# Designing a helical minibinder against a bacterial PIN domain protein

The target was a bacterial protein containing a PIN domain, a fold commonly found in ribonucleases.

Target sequence: MAASVLVDAGFLVALLARRDGHHAWAIRTAERAPPPWLTCDAVLSEAFHLLGPAGVPVLGALVGRGALVSRFDFGSEAEPVLRLMQKYADVPMSFADACLVRMTEFAAEPILLTTDTDFRVYRRLGRRTVPCVLPD

The starting binder had 87 residues: QEEAFKRIFKEFKKFVKKQYKQLKKEAKAYGIDEDEFEDLFVMLVALLYLLVWANRGEDPDEIAPEVIEAAERMFRAARRRRRRRRR

The predicted pose of the binder on its target:
Amino acid sequence: MAASVLVDAGFLVALLARRDGHHAWAIRTAERAPPPWLTCDAVLSEAFHLLGPAGVPVLGALVGRGALVSRFDFGSEAEPVLRLMQKYADVPMSFADACLVRMTEFAAEPILLTTDTDFRVYRRLGRRTVPCVLPD
Amino acid sequence: QEEAFKRIFKEFKKFVKKQYKQLKKEAKAYGIDEDEFEDLFVMLVALLYLLVWANRGEDPDEIAPEVIEAAERMFRAARRRRRRRRR
């Protein structure tokens, strides 16, 4: 079975910003887990903000060509996403992180590319770890 | 296989060299300094790589116009940001 490869904003920024401290890691990680990548609008909102106006043409092209796919509907998933955010309020879990964890609950064989070590704390399907690739 | 990925990177290096001088010249016309240009150019190389990979090995020359168009938009956005700092 093919893995479902999910990405957060930290991975995208690390990949696209030369000066990001995790840039080399992101390049290697993209080589091992190439697109298409799954994400959500909450992640895209963060990525657009962090990369600024210069990132708009790049992220837009990746989405338009299907390398980066946003398909999560928060409207229908609001209750489980908000429960995750309440459960992890002390971390705190961001809205985008909660959406990503929820997405892993639908996916067969999910793997998340992230720079955020808080994903080691979060659990999917009650008590299962979130499979992820993190920088070391 | 990593061998296929290394070939794709070799093709991207050729494209990078071919376009680098032209895009640097255009960036100067937008008032973009050399360090800022290098940051933006890395984004464009990453974009090209990901588009070639996502399109199952499509020739970089077939995607090049889209990447060049993205570069011009990026240069305009960077010039606009400097104008806001001035104010």
């Amino acid at each position: 079975m093919a893995a479902s490869v999910l990405v957060d904003a930290g991975f995208l920024v690390a990949l696209l910003a030369r000066r990001d401290g995790h840039h080399a890691w992101a390049i290697r990680t993209a080589e091992r887990a190439p697109p298409p990548w799954l994400t959500c609008d909450a992640v895209l909102s963060e990525a657009f903000h962090l990369l600024g106006p210069a990132g708009v043409p790049v992220l837009g092209a990746l989405v338009g060509r299907g390398a980066l796919v946003s398909r999560f509907d928060f409207g229908s998933e609001a209750e489980p996403v908000l429960r995750l955010m309440q459960k992890y309020a002390d971390v705190p879990m961001s809205f985008a992180d909660a959406c990503l964890v929820r997405m892993t609950e639908f996916a067969a064989e999910p793997i998340l590319l992230t720079t955020d070590t808080d994903f080691r704390v979060y659990r999917r399907l009650g008590r299962r770890t979130v499979p992820c690739v993190l920088p070391d | 296989q990593e061998e296929a990925f290394k070939r794709i990177f070799k093709e991207f290096k050729k494209f990078v060299k071919k376009q680098y001088k032209q895009l640097k010249k255009e960036a100067k016309a937008y008032g973009i300094d050399e360090d800022e240009f290098e940051d933006l150019f890395v984004m464009l190389v990453a974009l090209l790589y990901l588009l070639v990979w996502a399109n199952r090995g499509e020739d970089p020359d077939e995607i090049a116009p889209e990447v060049i168009e993205a570069a011009e938009r990026m240069f305009r956005a960077a010039r606009r940001r400097r104008r806001r700092r001035r104010r």

The target's site combined a largely nonpolar patch (L15, L16, W37, V58, A61, L62), several prolines (P34, P35, P53, P57) and charged residues (R18, R19, E31, R65). All structures and binding effects here were computed, and none is an experimental finding. Each trial edited the best design so far, called the template.

## Helix 1 and the face of helix 2

Trial 1 made the edit F5→A in helix 1 of the starting binder, which had no reliable docking position from which to read contacts. The edit was predicted to be beneficial and became part of the template. A5 made no lasting contact with the target, so any effect was probably indirect.

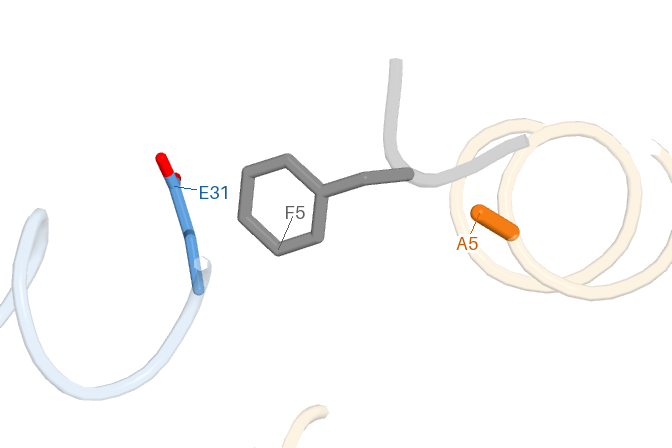
The F5→A edit with target E31, showing the old side chain in gray, the new in orange and the target in blue. The close-ups each come from a single predicted structure, whose polar contacts are dashed; a bond that most other predictions lack is treated as absent in the text.

Trial 2 combined D35→E + M43→I in helix 2. D35 had formed a backbone hydrogen bond with target R18, and M43 had rested against target L16. The pair was predicted to be severely damaging, and the binder no longer docked convincingly. Branched isoleucine may have fitted less well than flexible methionine, but neither edit was tested alone.

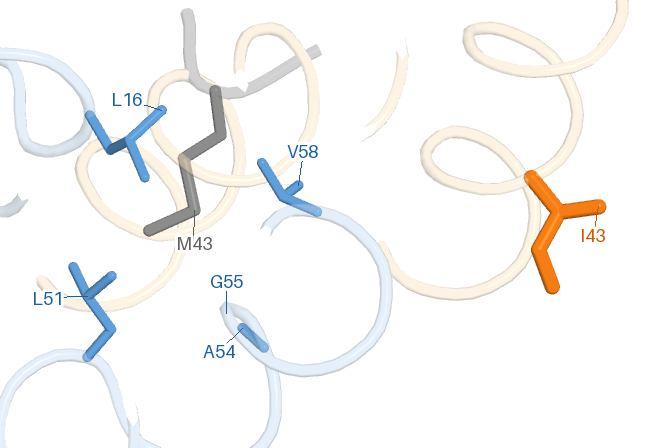
M43→I, overlaid on the earlier design's pose, with target L16, L51, A54, G55 and V58.

Trial 3 introduced V42→T + R73→Q. V42 had lain against target R18, and R73, in helix 3, against target P57. This variant ranked higher and became the template. Both new residues kept those partners, while binder M43 gained target A54 and binder M74 lost target P57. A hydroxyl may have suited the polar surroundings of R18, or dropping a positive charge may have helped near an arginine-bearing site.

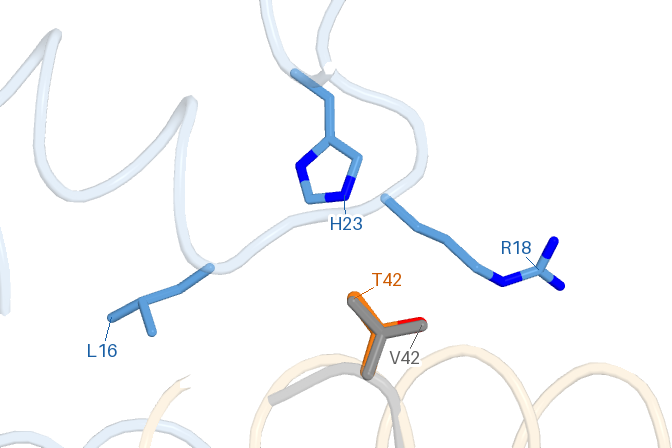
V42→T with target L16, R18 and H23.

## Helix 2 and the nonpolar patch

In trial 4, the edits were L40→R + L47→Y. L40 had only grazed target A54, whereas L47 had nestled against target V58, A61 and L62. The variant ranked far lower and had no dependable pose. Tyrosine plausibly crowded a spot suited to leucine, although the new arginine could also have contributed.

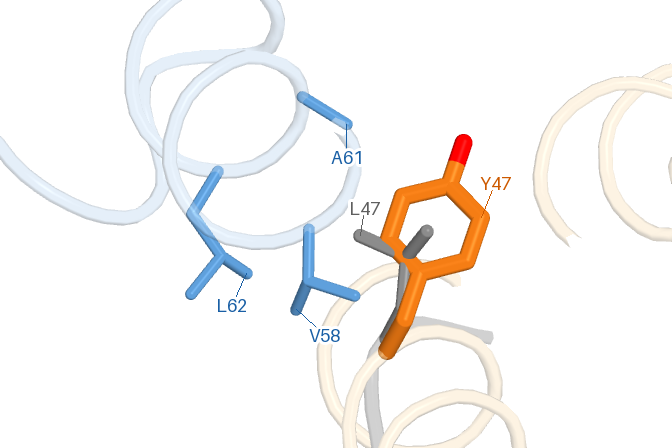
L47→Y with target V58, A61 and L62.

Trial 5 tested M43→Q + L50→Q. M43 had touched target L16 and A54, and L50 had covered target P35, W37 and L62. Together the edits were predicted to be strongly deleterious, leaving no credible docked arrangement. Burying polar amides without hydrogen-bond partners is costly, which probably made glutamine a poor match for this greasy surface.

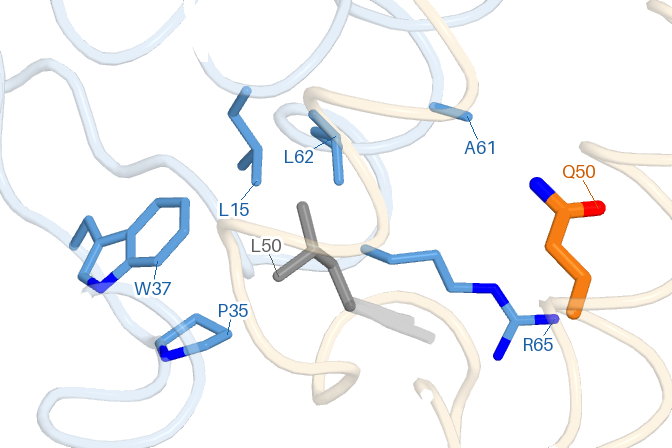
L50→Q, superimposed on the earlier pose, with target L15, P35, W37, A61, L62 and R65.

Trial 6 paired F9→Y + T42→A. F9 had no persistent target contact, and T42 had leaned on target R18. The prediction was neutral, so the template stayed. Y9 remained off the interface and A42 still reached R18. Binder E38 gained a backbone hydrogen bond to R18, while binder M43 and Y49 picked up target V58 and E31, respectively. The hydroxyl at 42 therefore seemed dispensable.

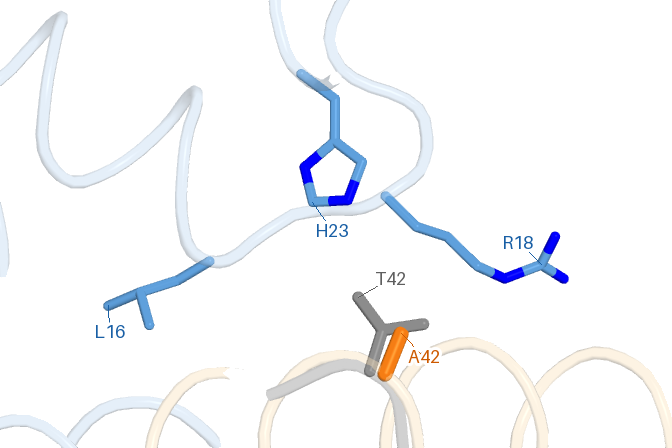
T42→A with target L16, R18 and H23.

## Helices 1 and 3

Trial 7 brought in K21→P + R81→A, replacing residues that had made no steady contact with the target. The combination was predicted to be advantageous and was carried forward. Neither new residue engaged the target, but helix 2 shifted its contacts: M43 exchanged target A54 for V58, L50 reached target L15, and the binder's A54 met target P35. Reduced positive charge or an altered helix 1 might have been responsible, but the contacts did not reveal the cause.

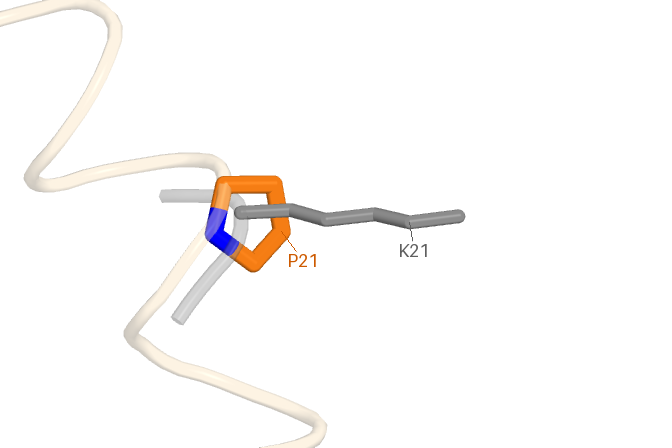
K21→P, with no target residue close enough to be drawn.

Trial 8 changed only A70→V in helix 3, where alanine had touched target P57. The design ranked higher, and V70 joined the template. Valine kept P57 and also reached target V58. The larger nonpolar side chain probably filled space that alanine had left open, and here the gain could be assigned to a single edit.

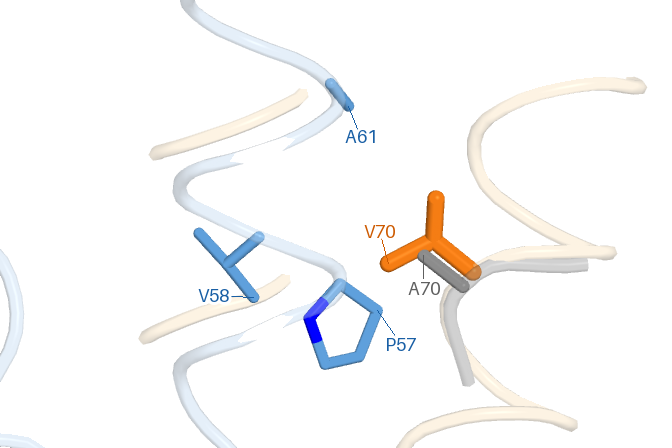
A70→V with target P57, V58 and A61.

## Around target R65 and P35

Trial 9 combined N55→Y + Q73→V. N55, in the loop after helix 2, had brushed target R65, and Q73 had sat against target P57. The pair was predicted to be deleterious and was discarded. Y55 packed against R65 and hydrogen-bonded to its backbone, and V73 kept P57. However, binder L47 lost target V58, binder L51 lost target L62, and binder E58 lost its salt bridge to R65. The local gain seems to have been outweighed by poorer seating elsewhere.

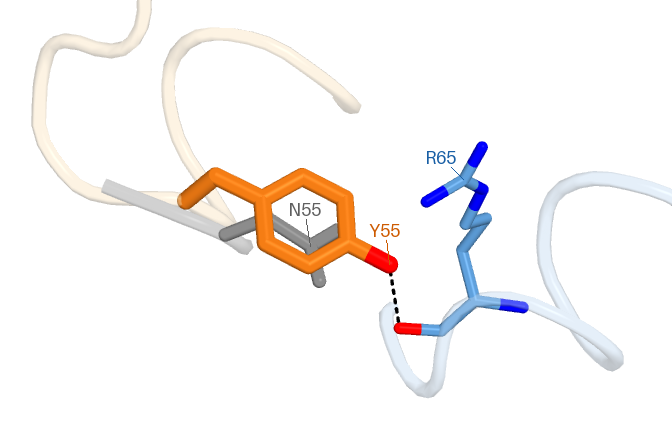
N55→Y with target R65.

For trial 10, the edits were W53→R + N55→H. W53 had lain over target P34 and P35, and N55 had made only glancing contact with target R65. This design ranked much lower, with no trustworthy pose. Aromatic rings stack well on prolines, so losing tryptophan was a plausible cause, though histidine's part could not be separated.

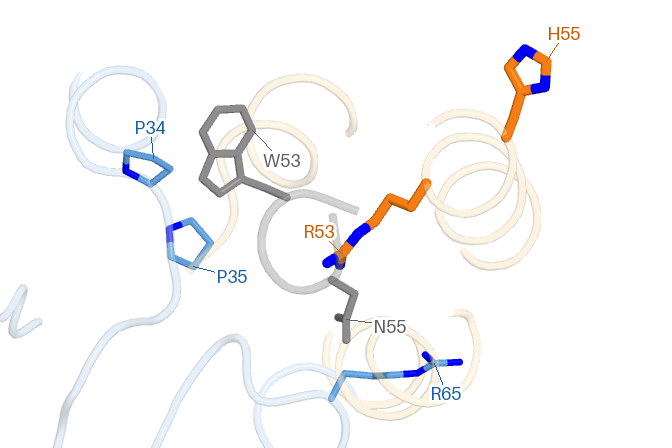
W53→R + N55→H, placed on the earlier design's pose, with target P34, P35 and R65.

Trial 11 shortened side chains with L51→A + I63→V. Binder L51 had contacted target L62 and R65, while I63 had just skimmed R65. The change was predicted to be damaging and was not kept. Both new residues touched R65, but A51 missed L62. Binder L47 also lost target V58, and L50 lost target L15, suggesting that leucine at 51 had helped seat its neighbors.

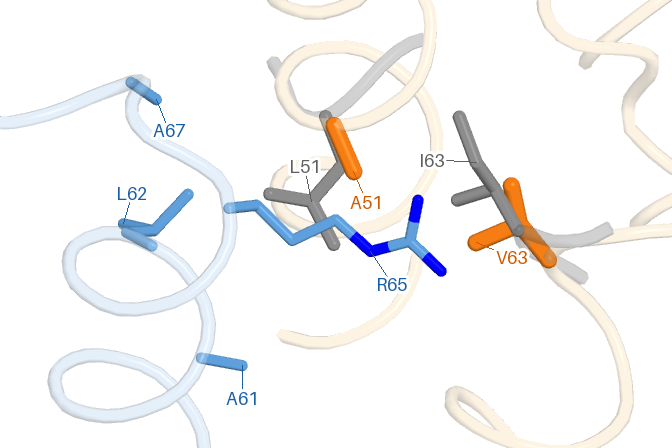
L51→A + I63→V with target A61, L62, R65 and A67.

## The rim and center of the helix 2 contact

Trial 12 tried D35→R + Y49→T. D35 had made its backbone hydrogen bond with target R18, and Y49 had rested on target E31. The edits were predicted to be tolerated, with no gain to justify replacing the template. R35 lay against target R19 despite their like charges, T49 lost E31, and binder E38 lost R18. Binder W53 gained target A30 and E31, which may have compensated.

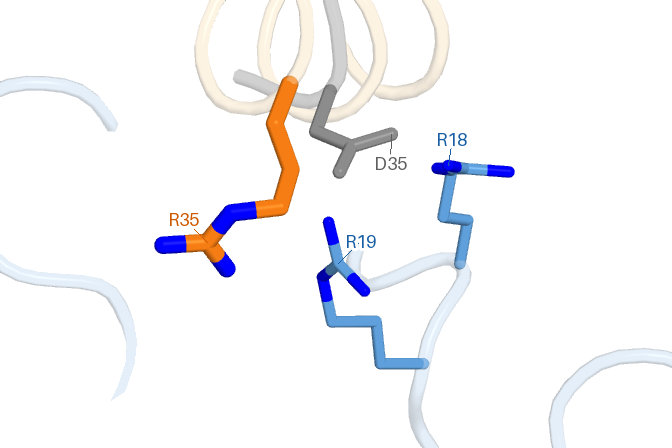
D35→R with target R18 and R19.

Trial 13 made M43→P + I63→T. M43 had packed against target L16 and V58, and I63 had lightly touched target R65. The variant ranked lower and was set aside. P43 retained both partners, but T63 lost hold of R65. Binder L50, L51 and A54 lost target L15, L62 and A67, respectively. Proline lacks the backbone NH that a helix uses for hydrogen bonding, so it may have distorted helix 2 and displaced these residues.

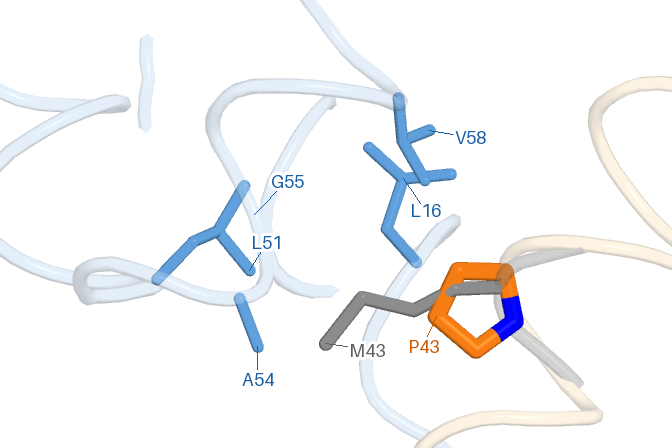
M43→P with target L16, L51, A54, G55 and V58.

Trial 14 introduced L51→H + E62→I. Binder L51 had met target L62 and R65, and binder E62 had been at the fringe of R65. A deleterious effect was predicted, and the template stood. H51 kept only R65, while I62 had no stable contact. As with alanine at 51, binder L47 lost target V58 and L50 lost target L15. This repeated pattern pointed to leucine's shape and nonpolar character, although both trials included a second edit.

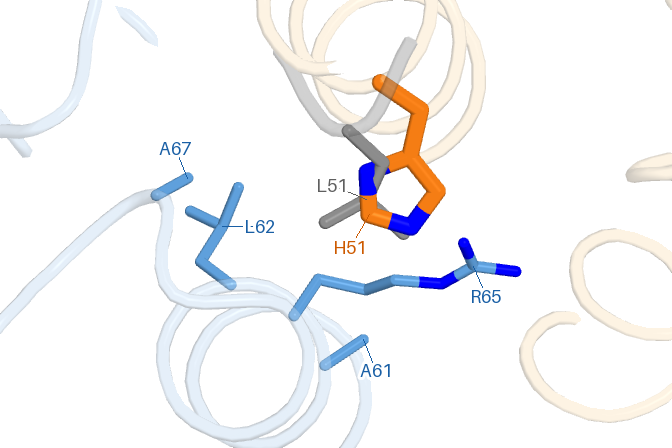
L51→H with target A61, L62, R65 and A67.

## Helix 1 and the edge near target R18 and R19

Trial 15 tested F9→R alone, at a position with no lasting target contact. The edit was predicted to be neutral and was not adopted. R9 also stayed clear of the target, which probably explained why such different side chains ranked alike.

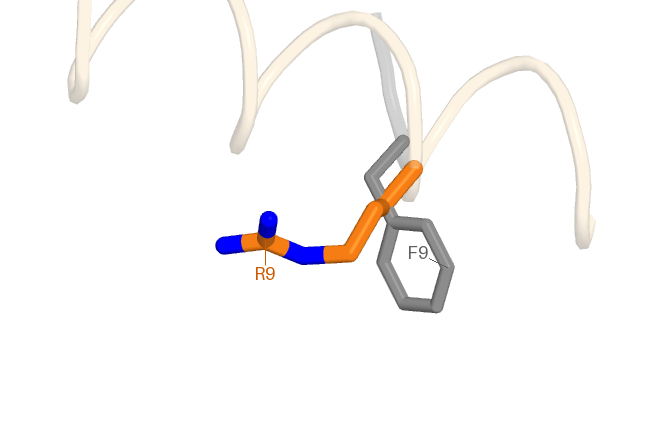
F9→R, with no target residue near enough to show.

Trial 16 joined D35→E + P65→D. D35 had its backbone hydrogen bond to target R18, while binder P65, in helix 3, had no regular target contact. The pair was predicted to be beneficial and became the template. E35 kept the hydrogen bond and added salt bridges to target R18 and R19, probably through its longer reach. D65 stayed off the interface, but removing a helical proline could also have helped. In hindsight, M43→I became the likelier culprit in trial 2, although that template had differed.

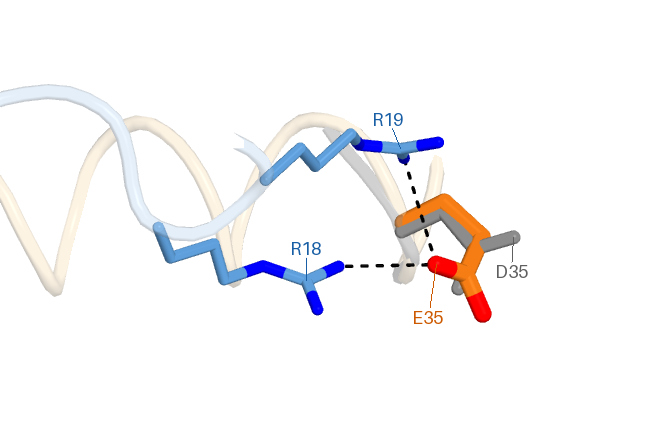
D35→E with target R18 and R19.

## The whole interface

The best design came from trial 16 and carried F5→A + K21→P + D35→E + V42→T + P65→D + A70→V + R73→Q + R81→A. It ranked far higher than the start and had a confidently predicted interface.

Final sequence: QEEAAKRIFKEFKKFVKKQYPQLKKEAKAYGIDEEEFEDLFTMLVALLYLLVWANRGEDPDEIADEVIEVAEQMFRAARRARRRRRR

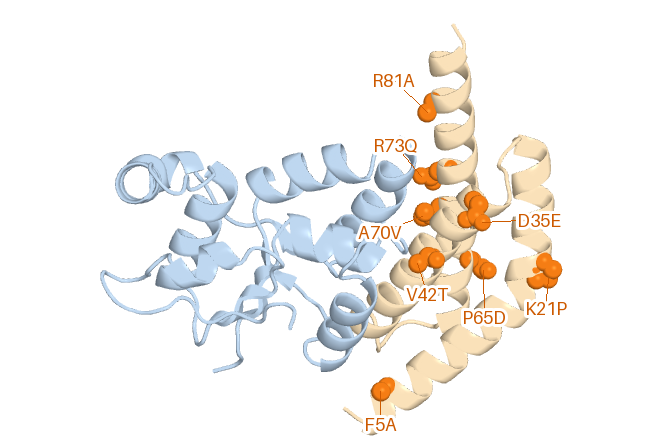
The final complex, with the target in pale blue, the binder in pale orange and side chains that differ from the start as orange spheres.

The predictions favored a nonpolar face on helix 2, with M43, L47, L50 and L51 covering target L15, L16, W37, V58, A61 and L62. They also favored aromatic W53 over target P34 and P35. On helix 3, valine at 70 was preferred to alanine against target P57 and V58, while binder A77 and A81 lay against target P53 in the final model.

Around this core, the best model placed acids opposite arginines: binder E35 and D39 faced target R18 and R19, and binder E58 and E66 faced target R65. Binder N55 hydrogen-bonded to that arginine's backbone. Positions 9, 42 and 49 appeared more forgiving.

The predictions disfavored variants that put polar, bulkier or much smaller side chains in place of the core leucines, replaced M43 or W53, or put a ring at 55. Those edits came in pairs, so individual blame remained uncertain. Overall, the models favored keeping the nonpolar core closely seated and matching the target's flanking arginines with acidic side chains.